The starting design is a helical minibinder of 82 residues, modelled against a CerR family C-terminal domain-containing protein from Proteus.

Target sequence: MILREQLEPTENYELIYHNLIEPFHLRLSHLIELIDKKSDTLTTTIRAHAVIGQILGFVIARKAFLLRIDKQEMTSQLLDKIAQEISQLSVNALLTINQ

Starting design: DEEVEEEVEEAIEEAEEEIEEAEEEEEEEEEERVERSELIGAIVTAAIDRVLPRVKKSGERGVVVMLLSFFLPQFFRLVARL

This is the structural model for those sequences.
């Protein structure tokens, strides 16, 4: 069940990467640079990638998360809760690193 | 600084209106869902791009936090529907 997700990238992934993920990654990197003006580009990119990665982790491992909380589907209410928690976690981490 | 914050708030509000209009259309096919997510993603990134030069000049952390707090939940919602 957990491994029944398609684990292989599809041609749709390359389009989603270039049209959605990469544009967000670039803007996220710029915003992080504004918070931490002393880090080099590699550090900023790694931080942006980590934030993106935790967001994508909920999509890739969706079924594992649902099993962990004993739910059958991602309701709109659950999605809003996850979005809020990821945002708070990410923003607080970025602010703390630069204090 | 308050002028930049007001501009960012205005850009966010306009983006949220455009996103709401885009989400009102029901799309049932997987290809249509991807296209909708890409459209909404373009709205979000365009809002960031509109204000980023002014935000870079001001250096206000509170404004950057405001942008992140809009940006990250929107990105999650976009990828979660795929």

The binder's third helix lays nonpolar side chains across the target's helices, while its second runs alongside, pairing binder D49 with target R27. Structures and outcomes alike are computed, with nothing measured in the laboratory. Each design is compared with the parent sequence, the best so far, and its replacements are kept only if it does better. Position numbers refer to the binder, and the residues they contact belong to the target.

The first design replaces R to H at position 61, F to W at 71, F to L at 75 and V to M at 79. The arginine is peripheral, but the other three cover target residues including F24, I52 and V59. The binder is predicted to bind far worse. No reliable pose emerges, possibly because several closely fitted side chains change shape at once.

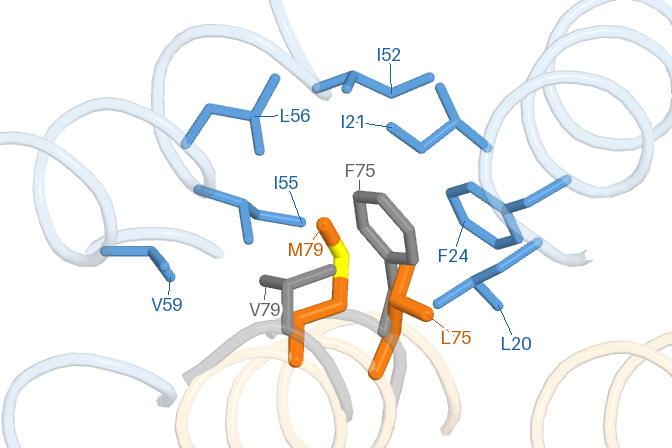
F to L at 75 and V to M at 79 near target F24, I55 and V59, with old side chains gray, new ones orange and target residues blue. Each close-up shows one of several predicted models, with close polar atoms joined by dashes; the text counts only contacts that most of the models share.

Next come L to N at position 72, which lies against target L28, V51 and S87, and V to A at 79, against L56 and V59. These replacements sharply reduce predicted binding, leaving the pose uncertain. A polar amide and a shortened side chain probably cover this greasy surface poorly.

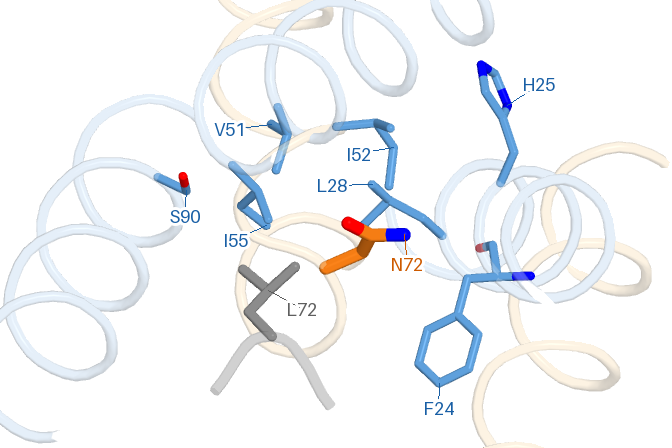
L to N at 72, laid onto the parent's pose, near target L28 and V51.

Another design pairs V to T at position 55, which grazes target L34, with V to F at 79, which meets L56 and V59. Computed affinity falls steeply, with no dependable pose. The ring may be too bulky for valine's site, although the threonine could contribute.

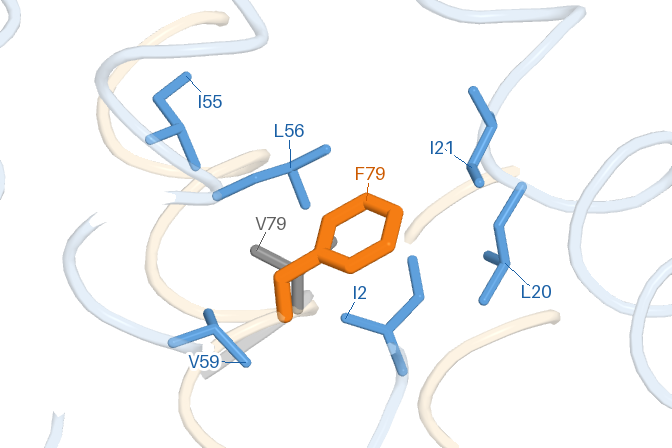
V to F at 79 near target L56 and V59.

G to E at position 59, a loop residue skirting target K37, accompanies A to F at 80, whose backbone hydrogen-bonds to R62. Predicted target engagement is comparable to the parent's, and neither replacement is kept. The glutamate forms a salt bridge with K37 and the ring reaches F58, V59 and M74. Binder F76, however, loses F58 and L79, so the design may merely trade contacts.

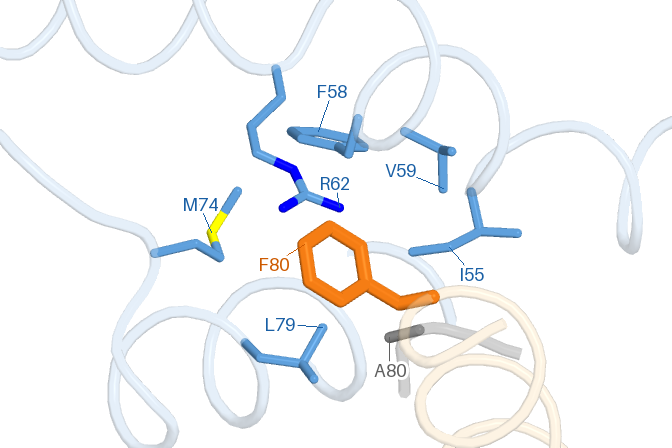
A to F at 80 near target F58, V59, R62 and M74.

The next replacements are E to D at position 30, D to E at 49, R to K at 61 and F to I at 76. Of the old residues, the aspartate pairs with target R27 and the phenylalanine sits among I55, F58, L79 and I82; the others contribute little contact. Carrying these, the binder is impaired in predicted binding. The salt bridge survives, but isoleucine misses F58, L79 and I82, and binder V79 leaves L56 and V59, suggesting a looser fit.

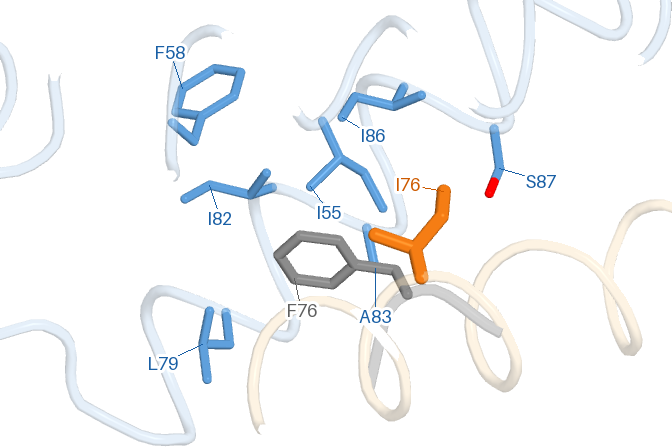
F to I at 76 near target I55, F58, L79 and I82.

F to I at position 76 recurs with S to D at 37, G to P at 41 and L to V at 52. The serine and glycine brush target L20, and the leucine rests on H30. For this set, modelled binding is much lower and the pose is unresolved. Proline, lacking a backbone hydrogen-bond donor, may distort the second helix.

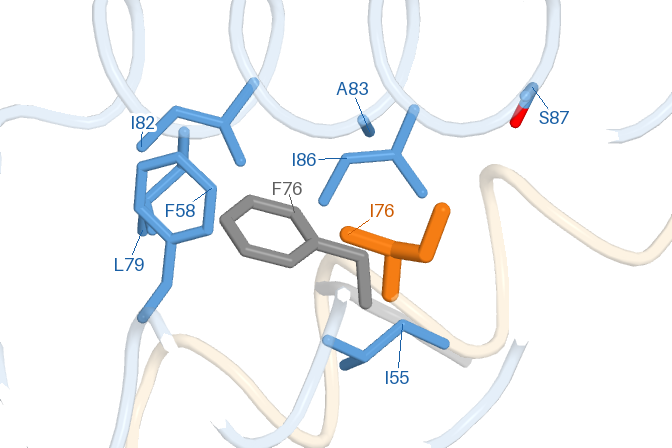
F to I at 76 near target I55, A83 and I86.

A further design takes I to V at position 48 and D to N at 49, both on target R27, K to D at 56, on L34, and L to M at 78, on L20 and F24. It is expected to bind far worse. Methionine keeps its partners and aspartate hydrogen-bonds to H30, but valine hardly reaches R27 and asparagine offers it only a neutral hydrogen bond. A weaker hold on this arginine is a plausible cause.

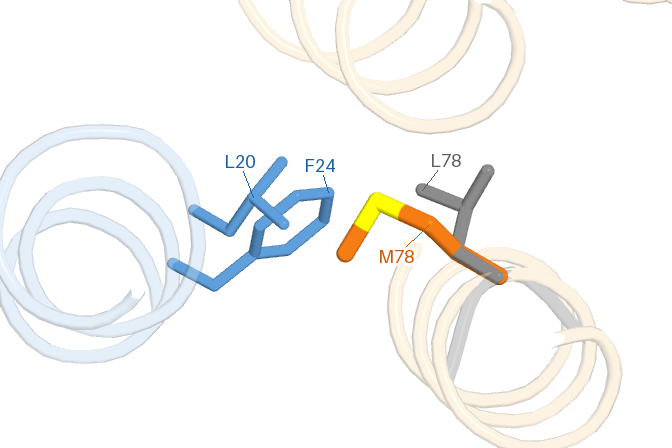
L to M at 78 near target L20 and F24.

V to I at position 55 and G to D at 59, both marginal contacts, join L to H at 72, beside target L28 and V51, and A to F at 80, beside R62. The combination greatly reduces computed binding, and no convincing pose remains. Phenylalanine at 80 is tolerated in the earlier design, so suspicion falls more on the polar histidine.

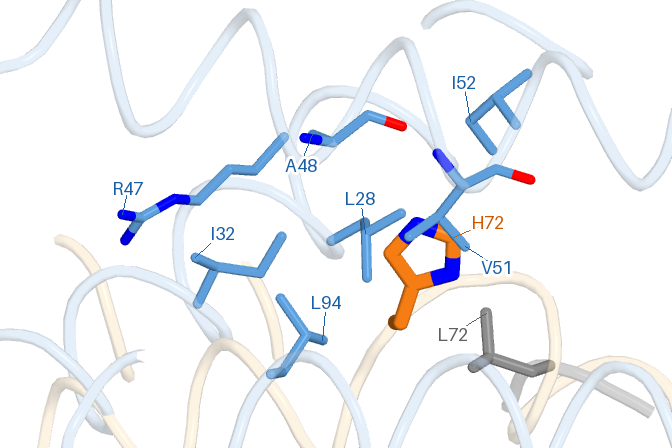
L to H at 72, laid onto the parent's pose, near target L28 and V51.

Next are D to Q at position 49, R to W at 61, F to W at 71 and F to Y at 76. These alter the partner of target R27, a peripheral residue near L95, and the rings on F24 and I55. Predicted affinity drops steeply, without a trustworthy pose. Larger rings may crowd the interface just as the charge pair is lost.

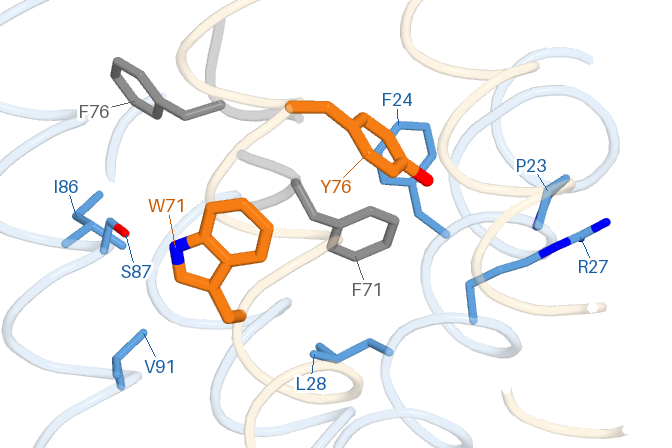
F to W at 71 and F to Y at 76, laid onto the parent's pose, near target F24, R27 and I86.

Another design combines E to L at position 38, R to Q at 61, L to Q at 52 and F to H at 71. The old residues respectively hydrogen-bond to target N19, graze L95, touch H30 and cover F24, R27 and L28. Modelled engagement is greatly reduced and the pose indeterminate. Making two nonpolar contacts polar may be responsible.

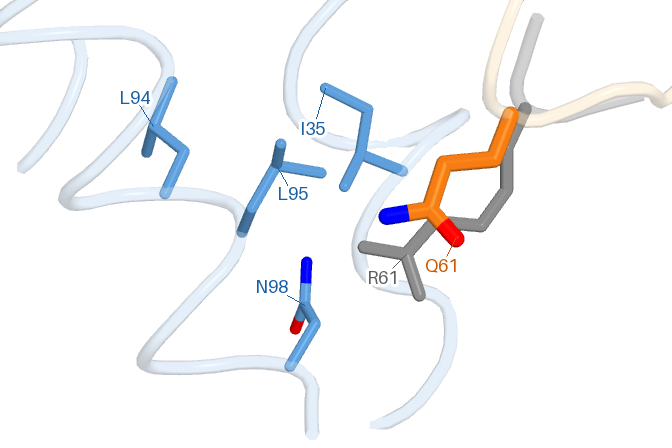
R to Q at 61 near target I35, L94, L95 and N98.

K to R at position 56, on target L34, is paired with L to H at 72, on L28, V51 and S87. Carrying both, the binder is severely impaired in predicted binding and has no settled pose. Since the first replacement is conservative, the likelier cause is again polarity at 72.

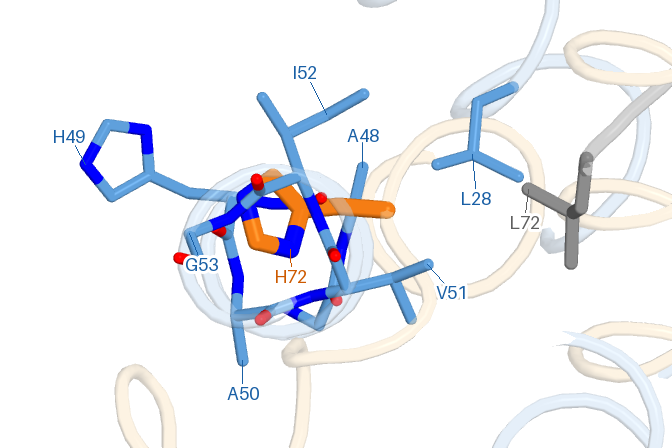
L to H at 72, laid onto the parent's pose, near target L28, V51 and I52.

The following design has E to N at position 38, F to Y at 71, F to P at 76 and V to K at 79, whose old residues contact target N19, F24, I55 and V59 respectively. Expected binding is far lower, with no credible pose. Proline could kink the third helix, and lysine would bring charge to a nonpolar patch.

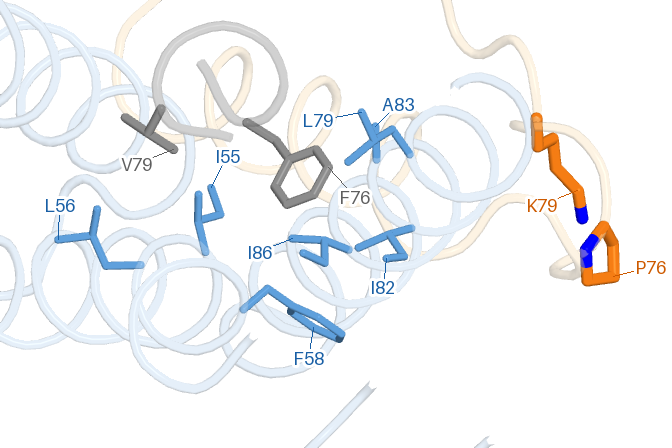
F to P at 76 and V to K at 79, laid onto the parent's pose, near target I55, L56 and F58.

E to I at position 30 and S to F at 37, both with little or no contact, accompany D to L at 49, on target R27, and L to D at 67, on L31. This design is predicted to bind far worse, and its placement is unclear. It removes a salt bridge and puts a carboxylate where leucine meets leucine, either of which could be costly.

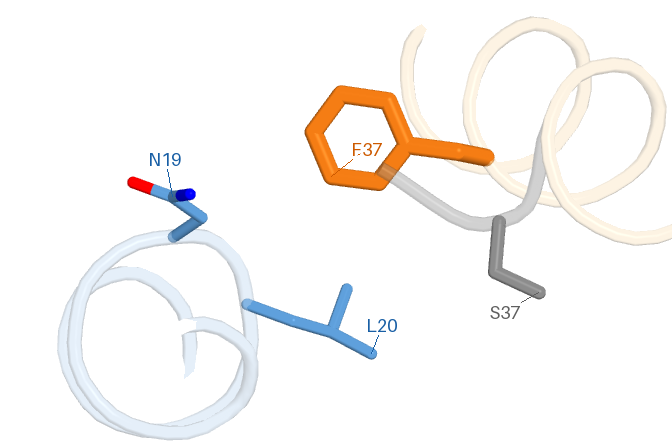
S to F at 37, laid onto the parent's pose, near target N19 and L20.

D to E at position 49 and V to I at 55, beside target R27 and L34, come with F to I at 75, among I21, F24, I52 and I55, and V to L at 79, on L56 and V59. Together they strongly reduce predicted binding. The salt bridge persists, but position 75 loses I21 and I52, and position 79 touches only I55. Shape evidently matters here as well as hydrophobicity.

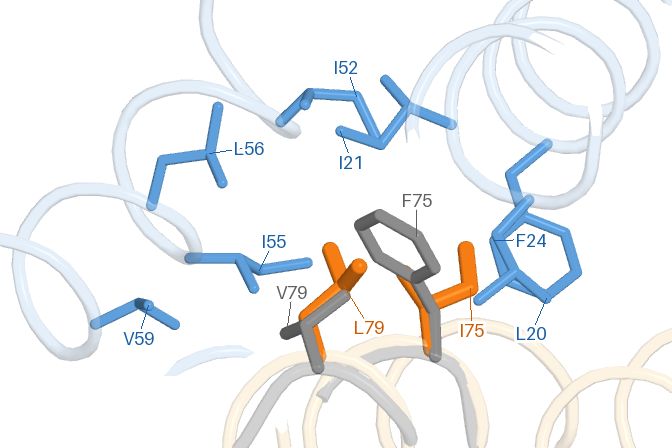
F to I at 75 and V to L at 79 near target I21, I52, I55 and V59.

The next pair is S to N at position 69, which skims target S87 and V91, and F to A at 71, which covers F24, R27 and L28. Computed affinity rises, and this design becomes the parent sequence. Asparagine makes scant contact and alanine retains only F24, while binder I48 gains L31 and binder L72 gains F24. Removing the ring may let its neighbours settle better, though the two replacements are not separated.

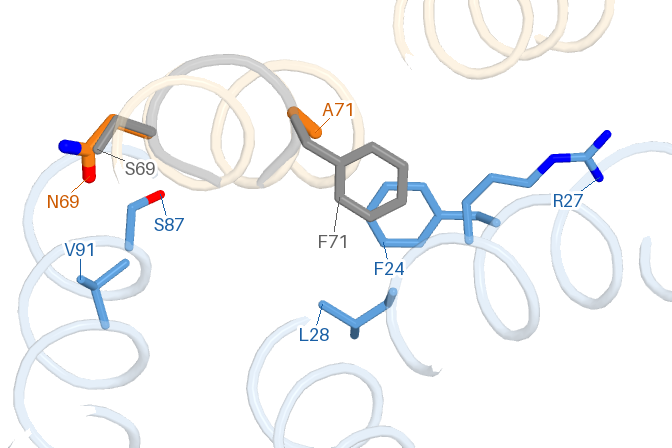
F to A at 71 and S to N at 69 near target F24, R27, S87 and V91.

On this parent come E to I at position 38, L to M at 68, F to L at 76 and L to I at 78. The old residues touch target N19, L31 and V91, the patch around I55, and L20 respectively. Predicted engagement improves, and all four are carried forward. The pose shifts: binder I38 adds L15, M68 spans S87, Q88 and V91, L76 holds I55, L79, I82 and A83, and I78 stays on L20. Binder E60 now reaches I35 and L95. The gain may lie in this reseating as a whole.

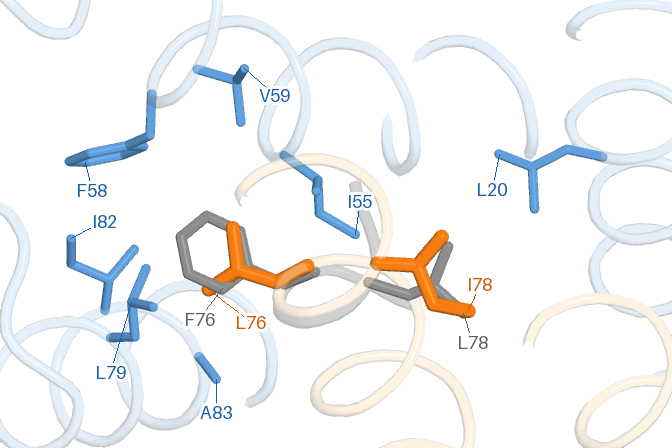
F to L at 76 and L to I at 78 near target L20, I55, L79 and I82.

E to N at position 60, on target I35 and L95, is then paired with R to L at 61, which has no steady contact. Carrying these, the binder is impaired in modelled binding. Leucine picks up I35, but asparagine has no lasting partner, and binder V63 loses L31, L34 and I35. Glutamate's longer side chain may help seat this end of the helix.

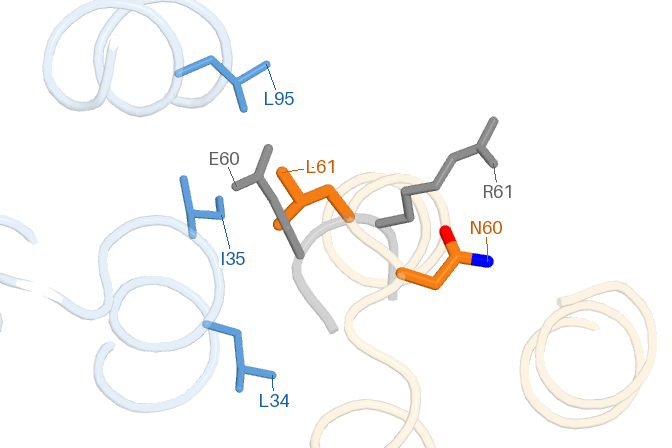
E to N at 60 and R to L at 61, with the old binder laid onto the new pose, near target I35 and L95.

F to L at position 75, among target I21, F24, I52 and I55, joins A to S at 80, beside R62 and L79. Predicted binding is lower. Serine preserves alanine's contacts, whereas leucine exchanges I21 for L20, and the pose shifts, drawing binder E60 off I35 and L95. The ring probably fills its site better.

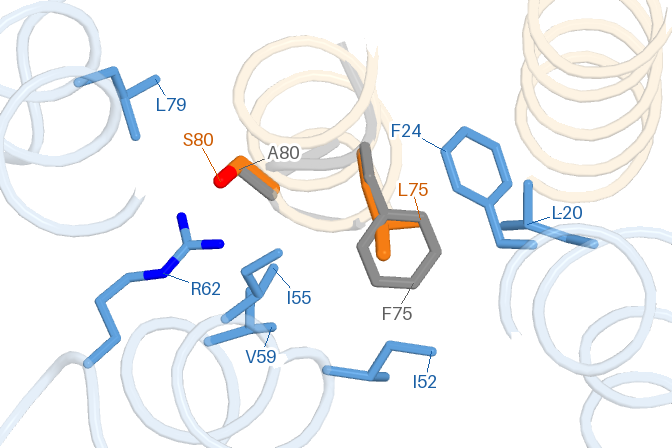
F to L at 75 and A to S at 80 near target F24, I52 and R62.

Another design takes L to F at position 67, on target L31 and V91, and I to M at 78, on L20. It is expected to bind far worse, and yields no reliable pose. The ring may crowd L31, but methionine at 78 also appears in an earlier weakened design, so neither can be singled out.

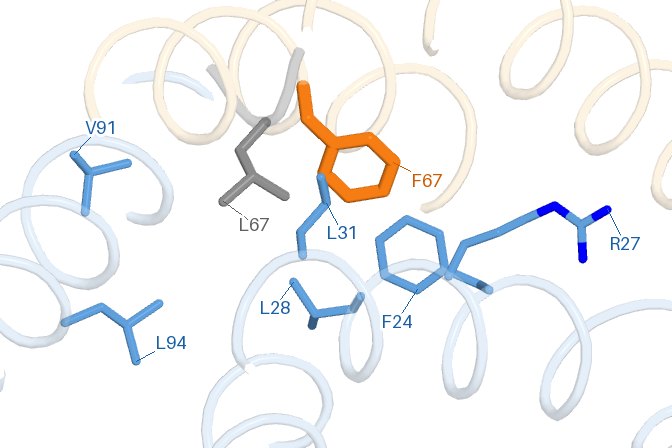
L to F at 67 near target L31 and V91.

The best design overall is therefore the standing parent, with I38, M68, N69, A71, L76 and I78. Its modelled interface is confident, and it is predicted to bind far better than the start.

Final sequence: DEEVEEEVEEAIEEAEEEIEEAEEEEEEEEEERVERSILIGAIVTAAIDRVLPRVKKSGERGVVVMLMNFALPQFLRIVARL

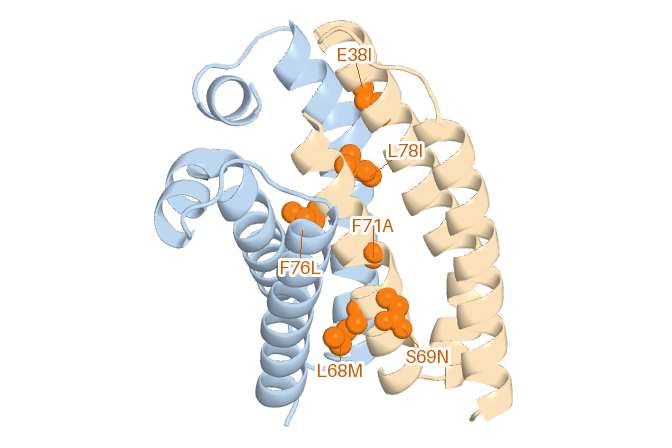
The final complex, with the target pale blue, the binder pale orange and side chains that differ from the start as orange spheres.

For this target, the predictions favor a nonpolar third helix whose side chains are carefully sized. That means leucine at binder positions 67 and 72, against target L31 and V51; phenylalanine at 75, among I21, F24, I52 and I55; and valine at 79, on L56 and V59. They also favor a small residue at 71, together with methionine at 68, leucine at 76 and isoleucine at 38 and 78. At the margins, aspartate at 49 pairs with target R27 and glutamate at 60 lies on I35 and L95. Designs with polar residues at 67 or 72, other rings at 71, substitutes at 75 or 79, or new prolines in the contacting helices all fare worse in the models. Because every replacement arrives with others, these preferences are inferences from combinations.